Substitutions in a minibinder against 2-hydroxychromene-2-carboxylate isomerase

A histidine, whose ring can both pack and form hydrogen bonds, sits at this site on 2-hydroxychromene-2-carboxylate isomerase from Pseudomonadota. With it come an arginine, a lysine and helices rich in alanine, glycine and leucine. All structures and binding effects here are computed predictions, not laboratory measurements.

The target: MRPIVWYFDFVSPFAYIGLHRLRELPRGLAIEYRPVLFAGLLNQWGQKGPAEIESKRRYTYRWCHWWARSLGIPLRFPAGHPFNPLHHLRLAIACGCAPEAVRRIFDAIWTTGGDAAAPSAFGQLALELGVDAARLGSPEVKDGLRRNTDEAAARGVFGVPTFDVEGELFWGADSIDFVRAFLADPSVLRNPEMRRLDGLPVAAARRS

The starting binder, 77 residues long: SELLEKIERSGDRKAKLMLLIMFELIEESENEEEAFEKFKKVFRENLGDKYKASDEEIREVFEELLEEAKKYGVFFK

Predicted structure:
């Protein structure tokens, strides 16, 4: 089986919760952590992010706080949200997307209540992870994030977190049970109703 | 600048920190003056005990680091 690809952005509280939920997957799976810029996905699909609608933003924060608490996941929102995650995503790439580095960056953002965009906090984190300015600013790192984002959009990724399992997409931190069902038996996507849904027509279009 | 050279020769990890800070600082700022005010604050908080620099000396360091950061394609908002 090919490595599972896990698409994420540090701006997402759902991606942070999803990171913790990766332990619910069967042991021994190879997981590739693939940072993408969520704002880039939104722009590609012409969509507003959840924080751009006030009532959705408010609900999202309440839901994530409650959900993390119910799962025993430590979570404290940064001092402002959304924040610009660009350099944190590049930092993950500069670290080769190593799982420990990804976890450390998520923890710096989602367990302290601090200003995730604060330049001094970012600089200290980058030094801790052994990343210098030349590596962080390299074309390889910057092009890597852009390429990840473009390729994710081309594959149909529209939000984070998202799993790609053998070419099938599973969106959201709450998709873990669906992923587990698919890993146990891929035919869960091939029953007659699933095949009918693949061809389900759009019967009404919203006027814009 | 003579101050930046002094800091670099000291082997102080904080010199490396300053360039990394510039990546966020420039992209979080609307213009050079806003970025300088933020940089001055960071400099005084992290290096002010060791290097008693005037605002003019700190600006010289900032300008050199800004030019270096621009080589990596970092731009103001």
């Amino acid at each position: 089986m090919r490595p599972i690809v896990w698409y994420f952005d540090f701006v997402s509280p759902f991606a942070y919760i999803g990171l913790h939920r990766l332990r619910e997957l069967p042991r021994g799976l190879a997981i590739e952590y693939r940072p993408v810029l969520f704002a880039g996905l939104l722009n590609q699909w012409g969509q507003k992010g959840p924080a751009e609608i006030e009532s959705k933003r408010r609900y999202t924060y309440r839901w994530c706080h409650w959900w993390a608490r119910s799962l025993g996941i430590p979570l404290r929102f940064p001092a402002g949200h959304p924040f610009n995650p660009l350099h944190h995503l590049r930092l993950a790439i500069a670290c080769g997307c190593a799982p420990e580095a990804v976890r450390r960056i998520f923890d710096a953002i989602w367990t302290t209540g601090g200003d995730a965009a604060a330049p001094s906090a970012f600089g200290q984190l980058a030094l801790e992870l052994g990343v210098d300015a030349a590596r962080l600013g390299s074309p390889e790192v910057k092009d890597g994030l852009r390429r990840n984002t473009d390729e994710a959009a081309a594959r149909g990724v529209f939000g984070v977190p998202t799993f790609d399992v053998e070419g099938e997409l599973f969106w959201g931190a709450d998709s873990i049970d669906f992923v587990r069902a698919f890993l146990a038996d891929p035919s869960v996507l091939r029953n007659p109703e699933m095949r009918r849904l693949d061809g389900l027509p759009v019967a009404a279009a919203r006027r814009s | 600048s003579e101050l930046l050279e002094k800091i670099e020769r000291s082997g102080d990890r904080k010199a490396k920190l300053m360039l990394l800070i510039m990546f966020e600082l420039i992209e979080e700022s609307e213009n050079e003056e806003e970025a300088f005010e933020k940089f001055k604050k960071v400099f005084r908080e992290n290096l002010g005990d060791k290097y008693k620099a005037s605002d003019e000396e700190i600006r010289e360091v900032f300008e050199e680091l800004l030019e270096e950061a621009k080589k990596y394609g970092v731009f103001f908002k």

The binder meets the target mainly through its second helix. Each mutant is made from, and compared with, the best sequence so far, called the working design.

Q: What does Leu19Lys do in the binder's second helix?

A: Predicted affinity is much higher, and the substitution stays. Leucine rests against target Ala133, whereas lysine only grazes it. A charged side chain may suit this marginal position, though the contacts hardly explain so large a gain.

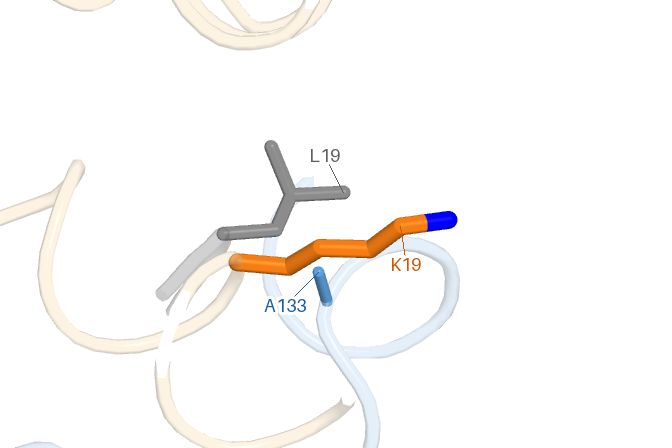
Leu19Lys beside target Ala133, with the old side chain gray, the new one orange and the target blue. Here and below, any dashes link polar atoms that lie close in one sampled model; some don't hold up in repeat predictions, and the text doesn't count them.

Q: And Glu24Val, farther along that helix?

A: It is predicted to be damaging. Valine keeps glutamate's contacts with target His87, Pro119 and Phe122 but misses Ala117, and neighboring contacts rearrange. The longer, polar side chain probably fits better beside the histidine.

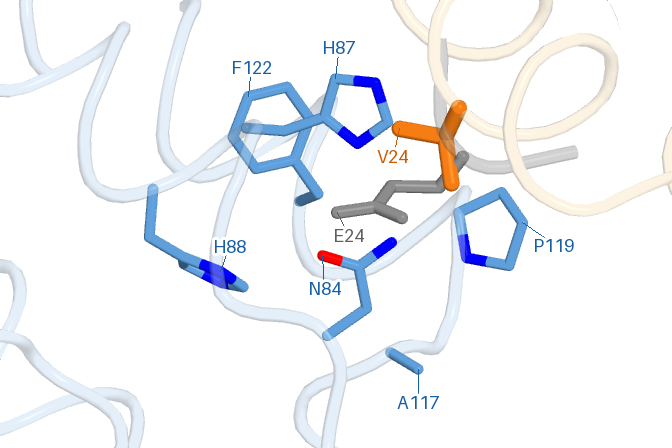
Glu24Val with target His87, Ala117, Pro119 and Phe122.

Q: What if Phe23Val comes with Phe75Lys in the binder's tail?

A: The pair is predicted to be advantageous, and both are kept. Valine retains target Ala133, Leu136 and Gly137 but gives up His87. Lys75 brushes target Lys142, where phenylalanine had no lasting partner. Binder Glu27 gains salt bridges to target Arg90 and Lys142, and binder Glu28 a hydrogen bond to His87. Neither substitution can take sole credit.

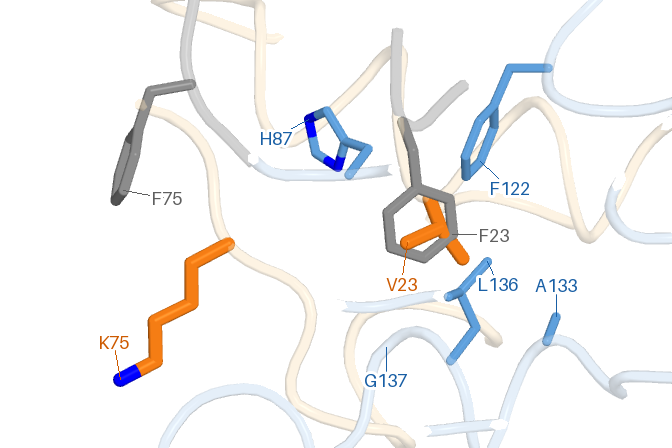
Phe23Val and Phe75Lys, with target His87, Ala133, Leu136 and Gly137.

Q: How does Val74Leu fare, also in the tail?

A: It is predicted to be tolerated, with no clear gain, so valine remains. Either side chain lies against target Gly137, and the extra carbon seems to add little.

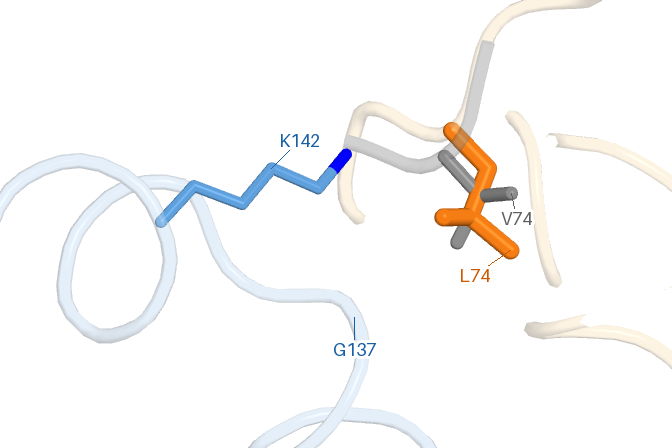
Val74Leu near target Gly137 and Lys142.

Q: Back in the second helix, what follows from Leu17Glu?

A: Predicted affinity is lower. Leucine covers target Gly123 and Gln124, while glutamate meets only Gly123. Glycine leaves a flat patch on a helix, which plausibly prefers a nonpolar cover.

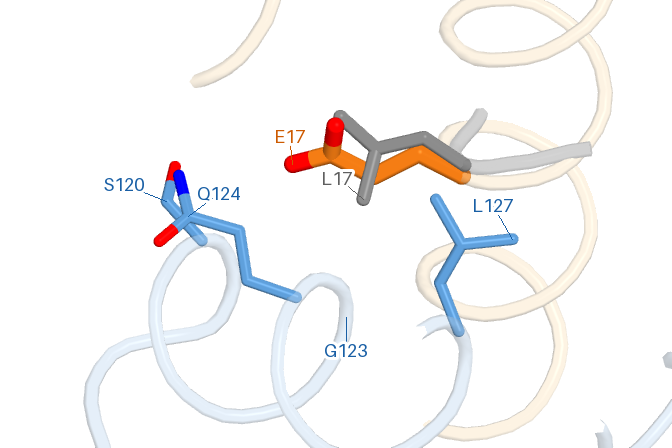
Leu17Glu facing target Gly123 and Gln124.

Q: What about exchanging isomers, with Ile21Leu?

A: This mutant has lower predicted affinity. Leucine keeps isoleucine's contact with target Pro119 and even adds Gly123, so the contacts do not explain the loss. Where the side chain branches may matter.

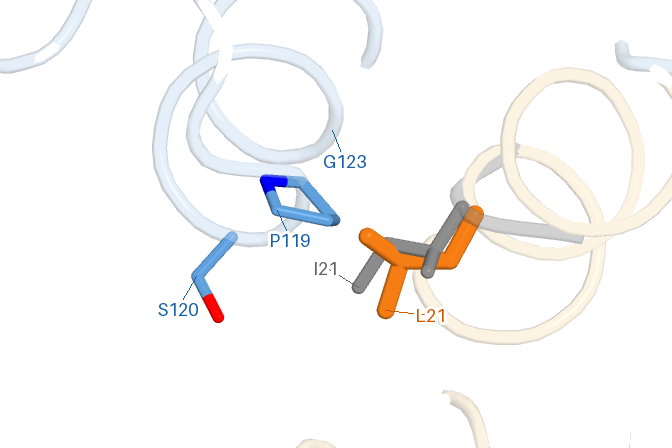
Ile21Leu with target Pro119, Ser120 and Gly123.

Q: Suppose Ile21Thr is paired with Tyr72Met, in the fourth helix?

A: The combination is predicted to be very damaging. Position 21 still touches target Pro119, and position 72 target Ala133 and Ala134. However, binder Gly73 loses its backbone hydrogen bond to target Lys142, and binder Val74 leaves target Gly137. A loosened tail may contribute, but the blame cannot be divided.

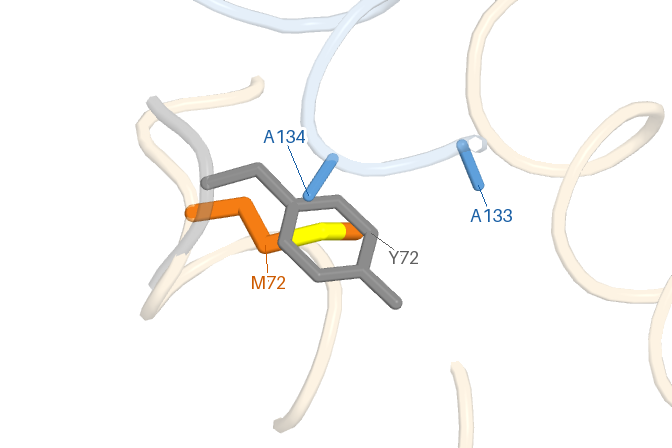
Tyr72Met against target Ala133 and Ala134.

Q: What does Val74Ala do to the working design?

A: Predicted affinity is about the same, and valine is retained. Alanine only skims target Gly137 and Lys142, suggesting that valine's closer fit against Gly137 contributes little.

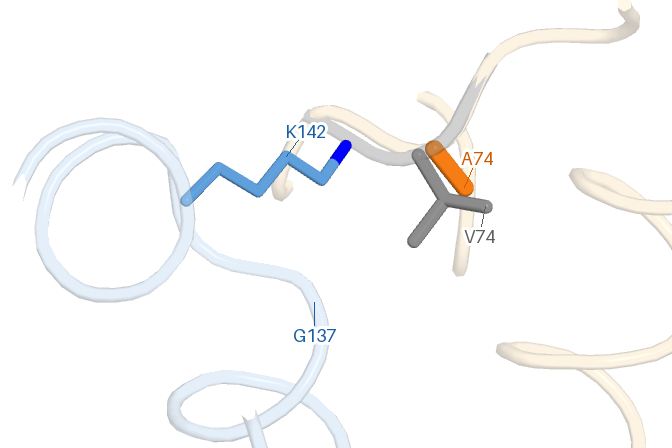
Val74Ala near target Gly137 and Lys142.

Q: How do Glu24Asp and Tyr72Glu behave together?

A: Predicted affinity is far lower, and the binder cannot be placed reliably. In the working design, Glu24 touches target His87 and Phe122, and Tyr72 covers target Ala133 and Ala134. Shorter reach at the first position, a charge over alanines at the second, or both could be responsible.

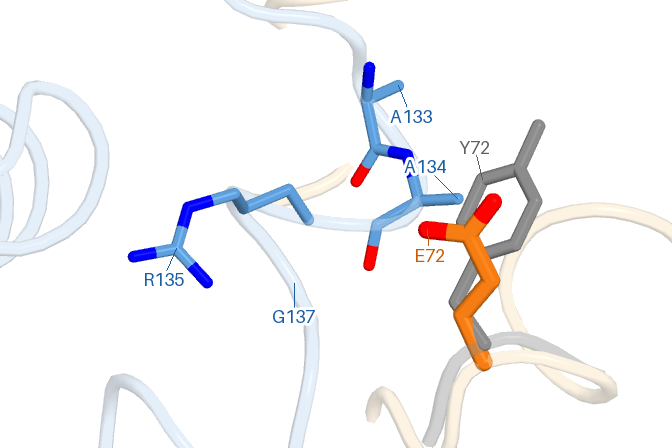
Tyr72Glu, laid onto the earlier design's pose, with target Ala133 and Ala134.

Q: What comes of tryptophans in the binder's loops, Arg13Trp and Val74Trp?

A: They are predicted to be severely damaging as a pair. Arg13 ordinarily meets target Leu127, and Val74 target Gly137, but the mutant's placement is uncertain. Either large ring might be hard to accommodate.

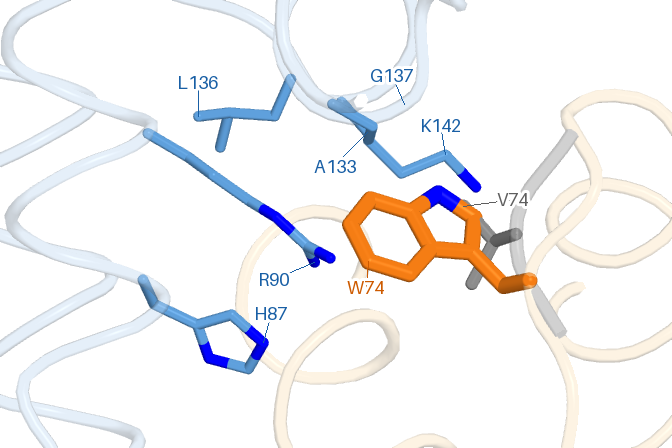
Val74Trp with target His87, Arg90, Gly137 and Lys142.

Q: And the neighbors Lys19Asp and Leu20Gln?

A: Much lower affinity is predicted, with no dependable arrangement of the complex. Lys19 scarcely reaches the target, but Leu20 nestles among target Ala126, Leu127, Asp132 and Ala133. A polar amide may be costly in that mostly nonpolar patch, although the charge reversal next door could also matter.

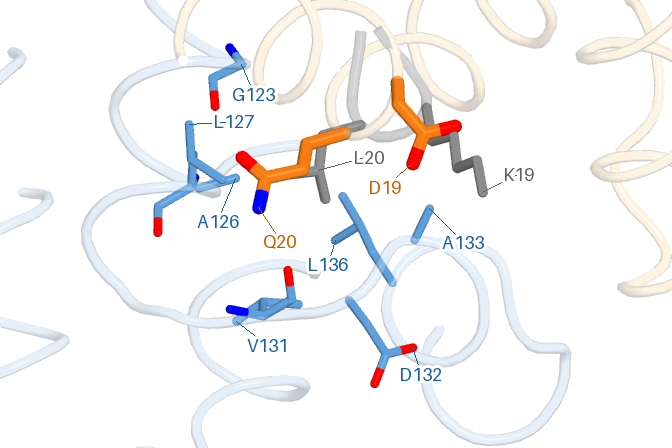
Leu20Gln and Lys19Asp, laid onto the earlier design's pose, with target Ala126, Leu127, Asp132 and Ala133.

Q: Where does Leu17Thr lead?

A: To lower predicted affinity. Threonine touches target Gly123 and Gln124 just as leucine does. Taken with the glutamate result, this suggests that leucine's nonpolar surface, or its readiness to form a helix, is what counts.

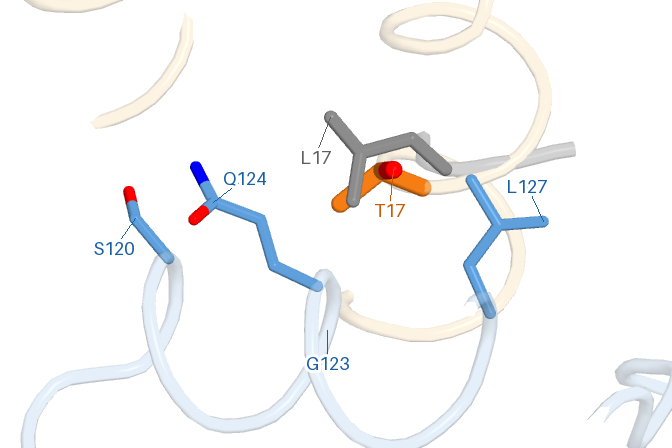
Leu17Thr facing target Gly123 and Gln124.

Q: What is the effect of Arg13Asn, in the loop before the second helix?

A: It is predicted to be advantageous and joins the working design. Asparagine keeps arginine's contact with target Leu127, and binder Glu45, in the third helix, gains a hydrogen bond to target Ser120. The benefit may be indirect, through a small change in how the binder sits.

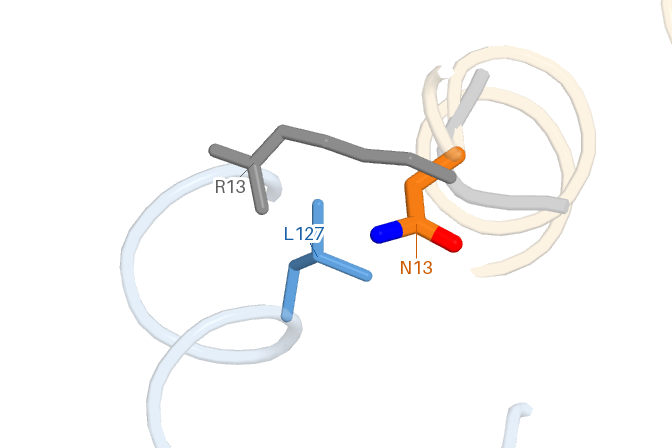
Arg13Asn beside target Leu127.

Q: What happens with Ile21Met plus Glu27Val?

A: Predicted affinity falls steeply, and no trustworthy pose emerges. Ile21 normally lies on target Pro119 and Gly123, while Glu27 touches target His87 and pairs with Arg90 and Lys142. Valine cannot form those salt bridges, a likely cost, but methionine may share the blame.

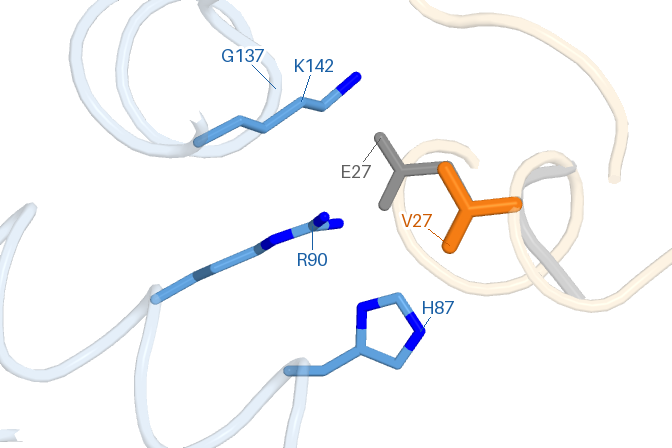
Glu27Val, laid onto the earlier design's pose, with target His87, Arg90 and Lys142.

Q: How does the second helix take Leu20Pro?

A: The substitution is predicted to be highly damaging. Of leucine's target partners only Ala126 remains, and hydrogen bonds to target Asn84 and Ser120 are lost elsewhere. Proline is short and lacks a backbone amide hydrogen, so it probably both underfills the patch and distorts the helix.

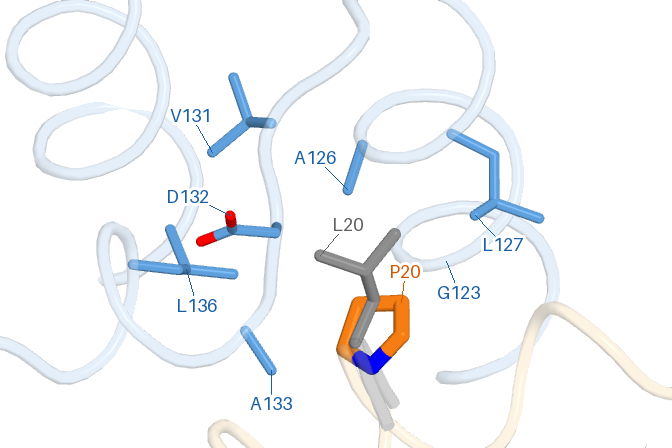
Leu20Pro with target Ala126, Leu127, Asp132 and Ala133.

Q: One turn along, what does Val23Tyr bring?

A: Far lower predicted affinity. Tyrosine trades target Ala133 for His87 and forms hydrogen bonds to target Arg90 and the Leu136 backbone. Meanwhile binder Glu45 and Asn46 lose their bonds to target Ser120, and binder Val74 leaves target Gly137. The ring seems to win local contacts by shifting the rest of the binder.

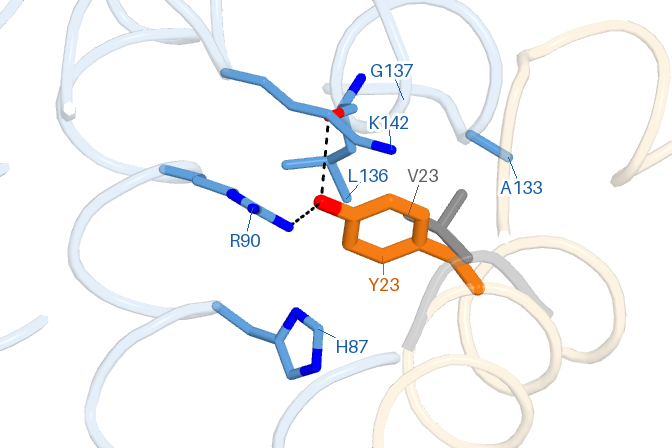
Val23Tyr among target His87, Arg90, Ala133 and Leu136.

Q: What about a larger nonpolar side chain, Leu20Trp?

A: Heavy damage to binding is predicted, and the binder's position becomes uncertain. The space that leucine fills between target Ala126 and Ala133 is probably too small for an indole ring.

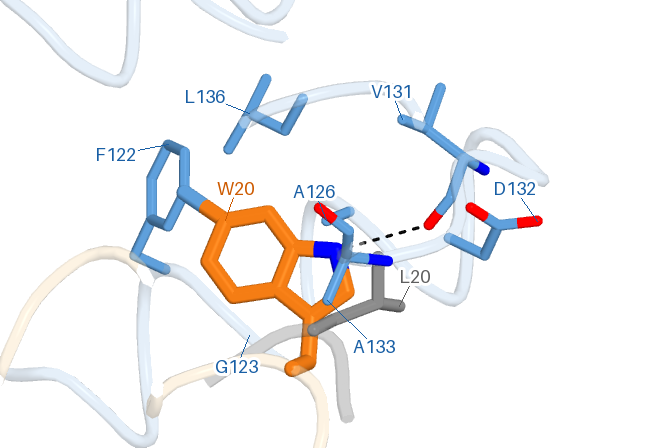
Leu20Trp with target Ala126, Val131, Asp132 and Ala133.

Q: And Lys16Met, early in the same helix?

A: Predicted affinity is much lower. Lysine leans on target Leu127, and the mutant has no reliable placement. Methionine could offer similar packing, so the lost charge may matter, though no salt bridge to the target is seen to support this.

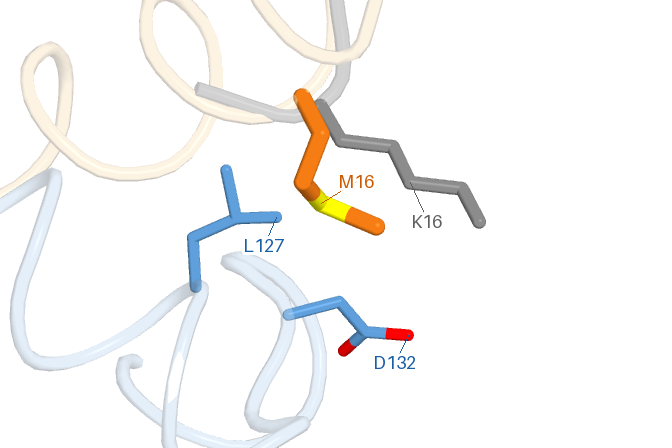
Lys16Met near target Leu127 and Asp132.

The best design of the series carries Arg13Asn, Leu19Lys, Phe23Val and Phe75Lys, and its predicted affinity is far higher than the starting binder's.

Its sequence: SELLEKIERSGDNKAKLMKLIMVELIEESENEEEAFEKFKKVFRENLGDKYKASDEEIREVFEELLEEAKKYGVKFK

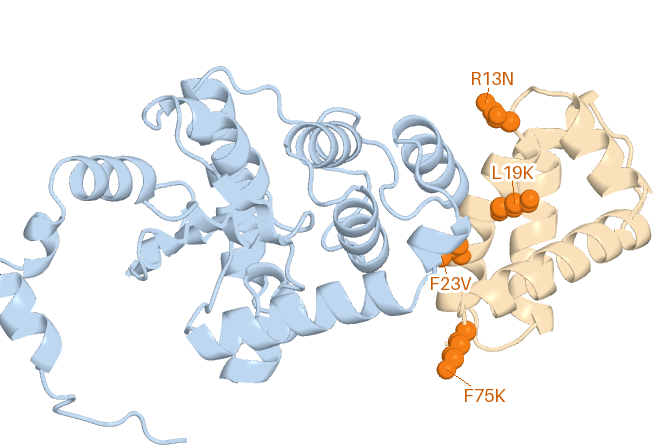
The final complex, with the target pale blue, the binder pale orange and side chains that differ from the start as orange spheres.

The predictions favor a binder helix with closely sized nonpolar side chains: Leu17 over target Gly123 and Gln124, Leu20 between Ala126 and Ala133, Ile21 on Pro119, and Val23 against Leu136 and Gly137. Binder Glu24, Glu27 and Glu28 then surround target His87, with Glu27 pairing with target Arg90 and Lys142. At the binder's margins, they favor Asn13 and lysines at 16 and 19, while position 74 accepts alanine, valine or leucine. Binder Tyr72 covers target Ala133 and Ala134, although it, like Glu27, is changed only in double mutants.

They disfavor polar replacements for Leu17, proline or tryptophan at 20, leucine at 21, tyrosine at 23, and nonpolar replacements for Lys16 or Glu24. On this modelled surface, a side chain's fit appears to matter more than the extra contacts it can reach.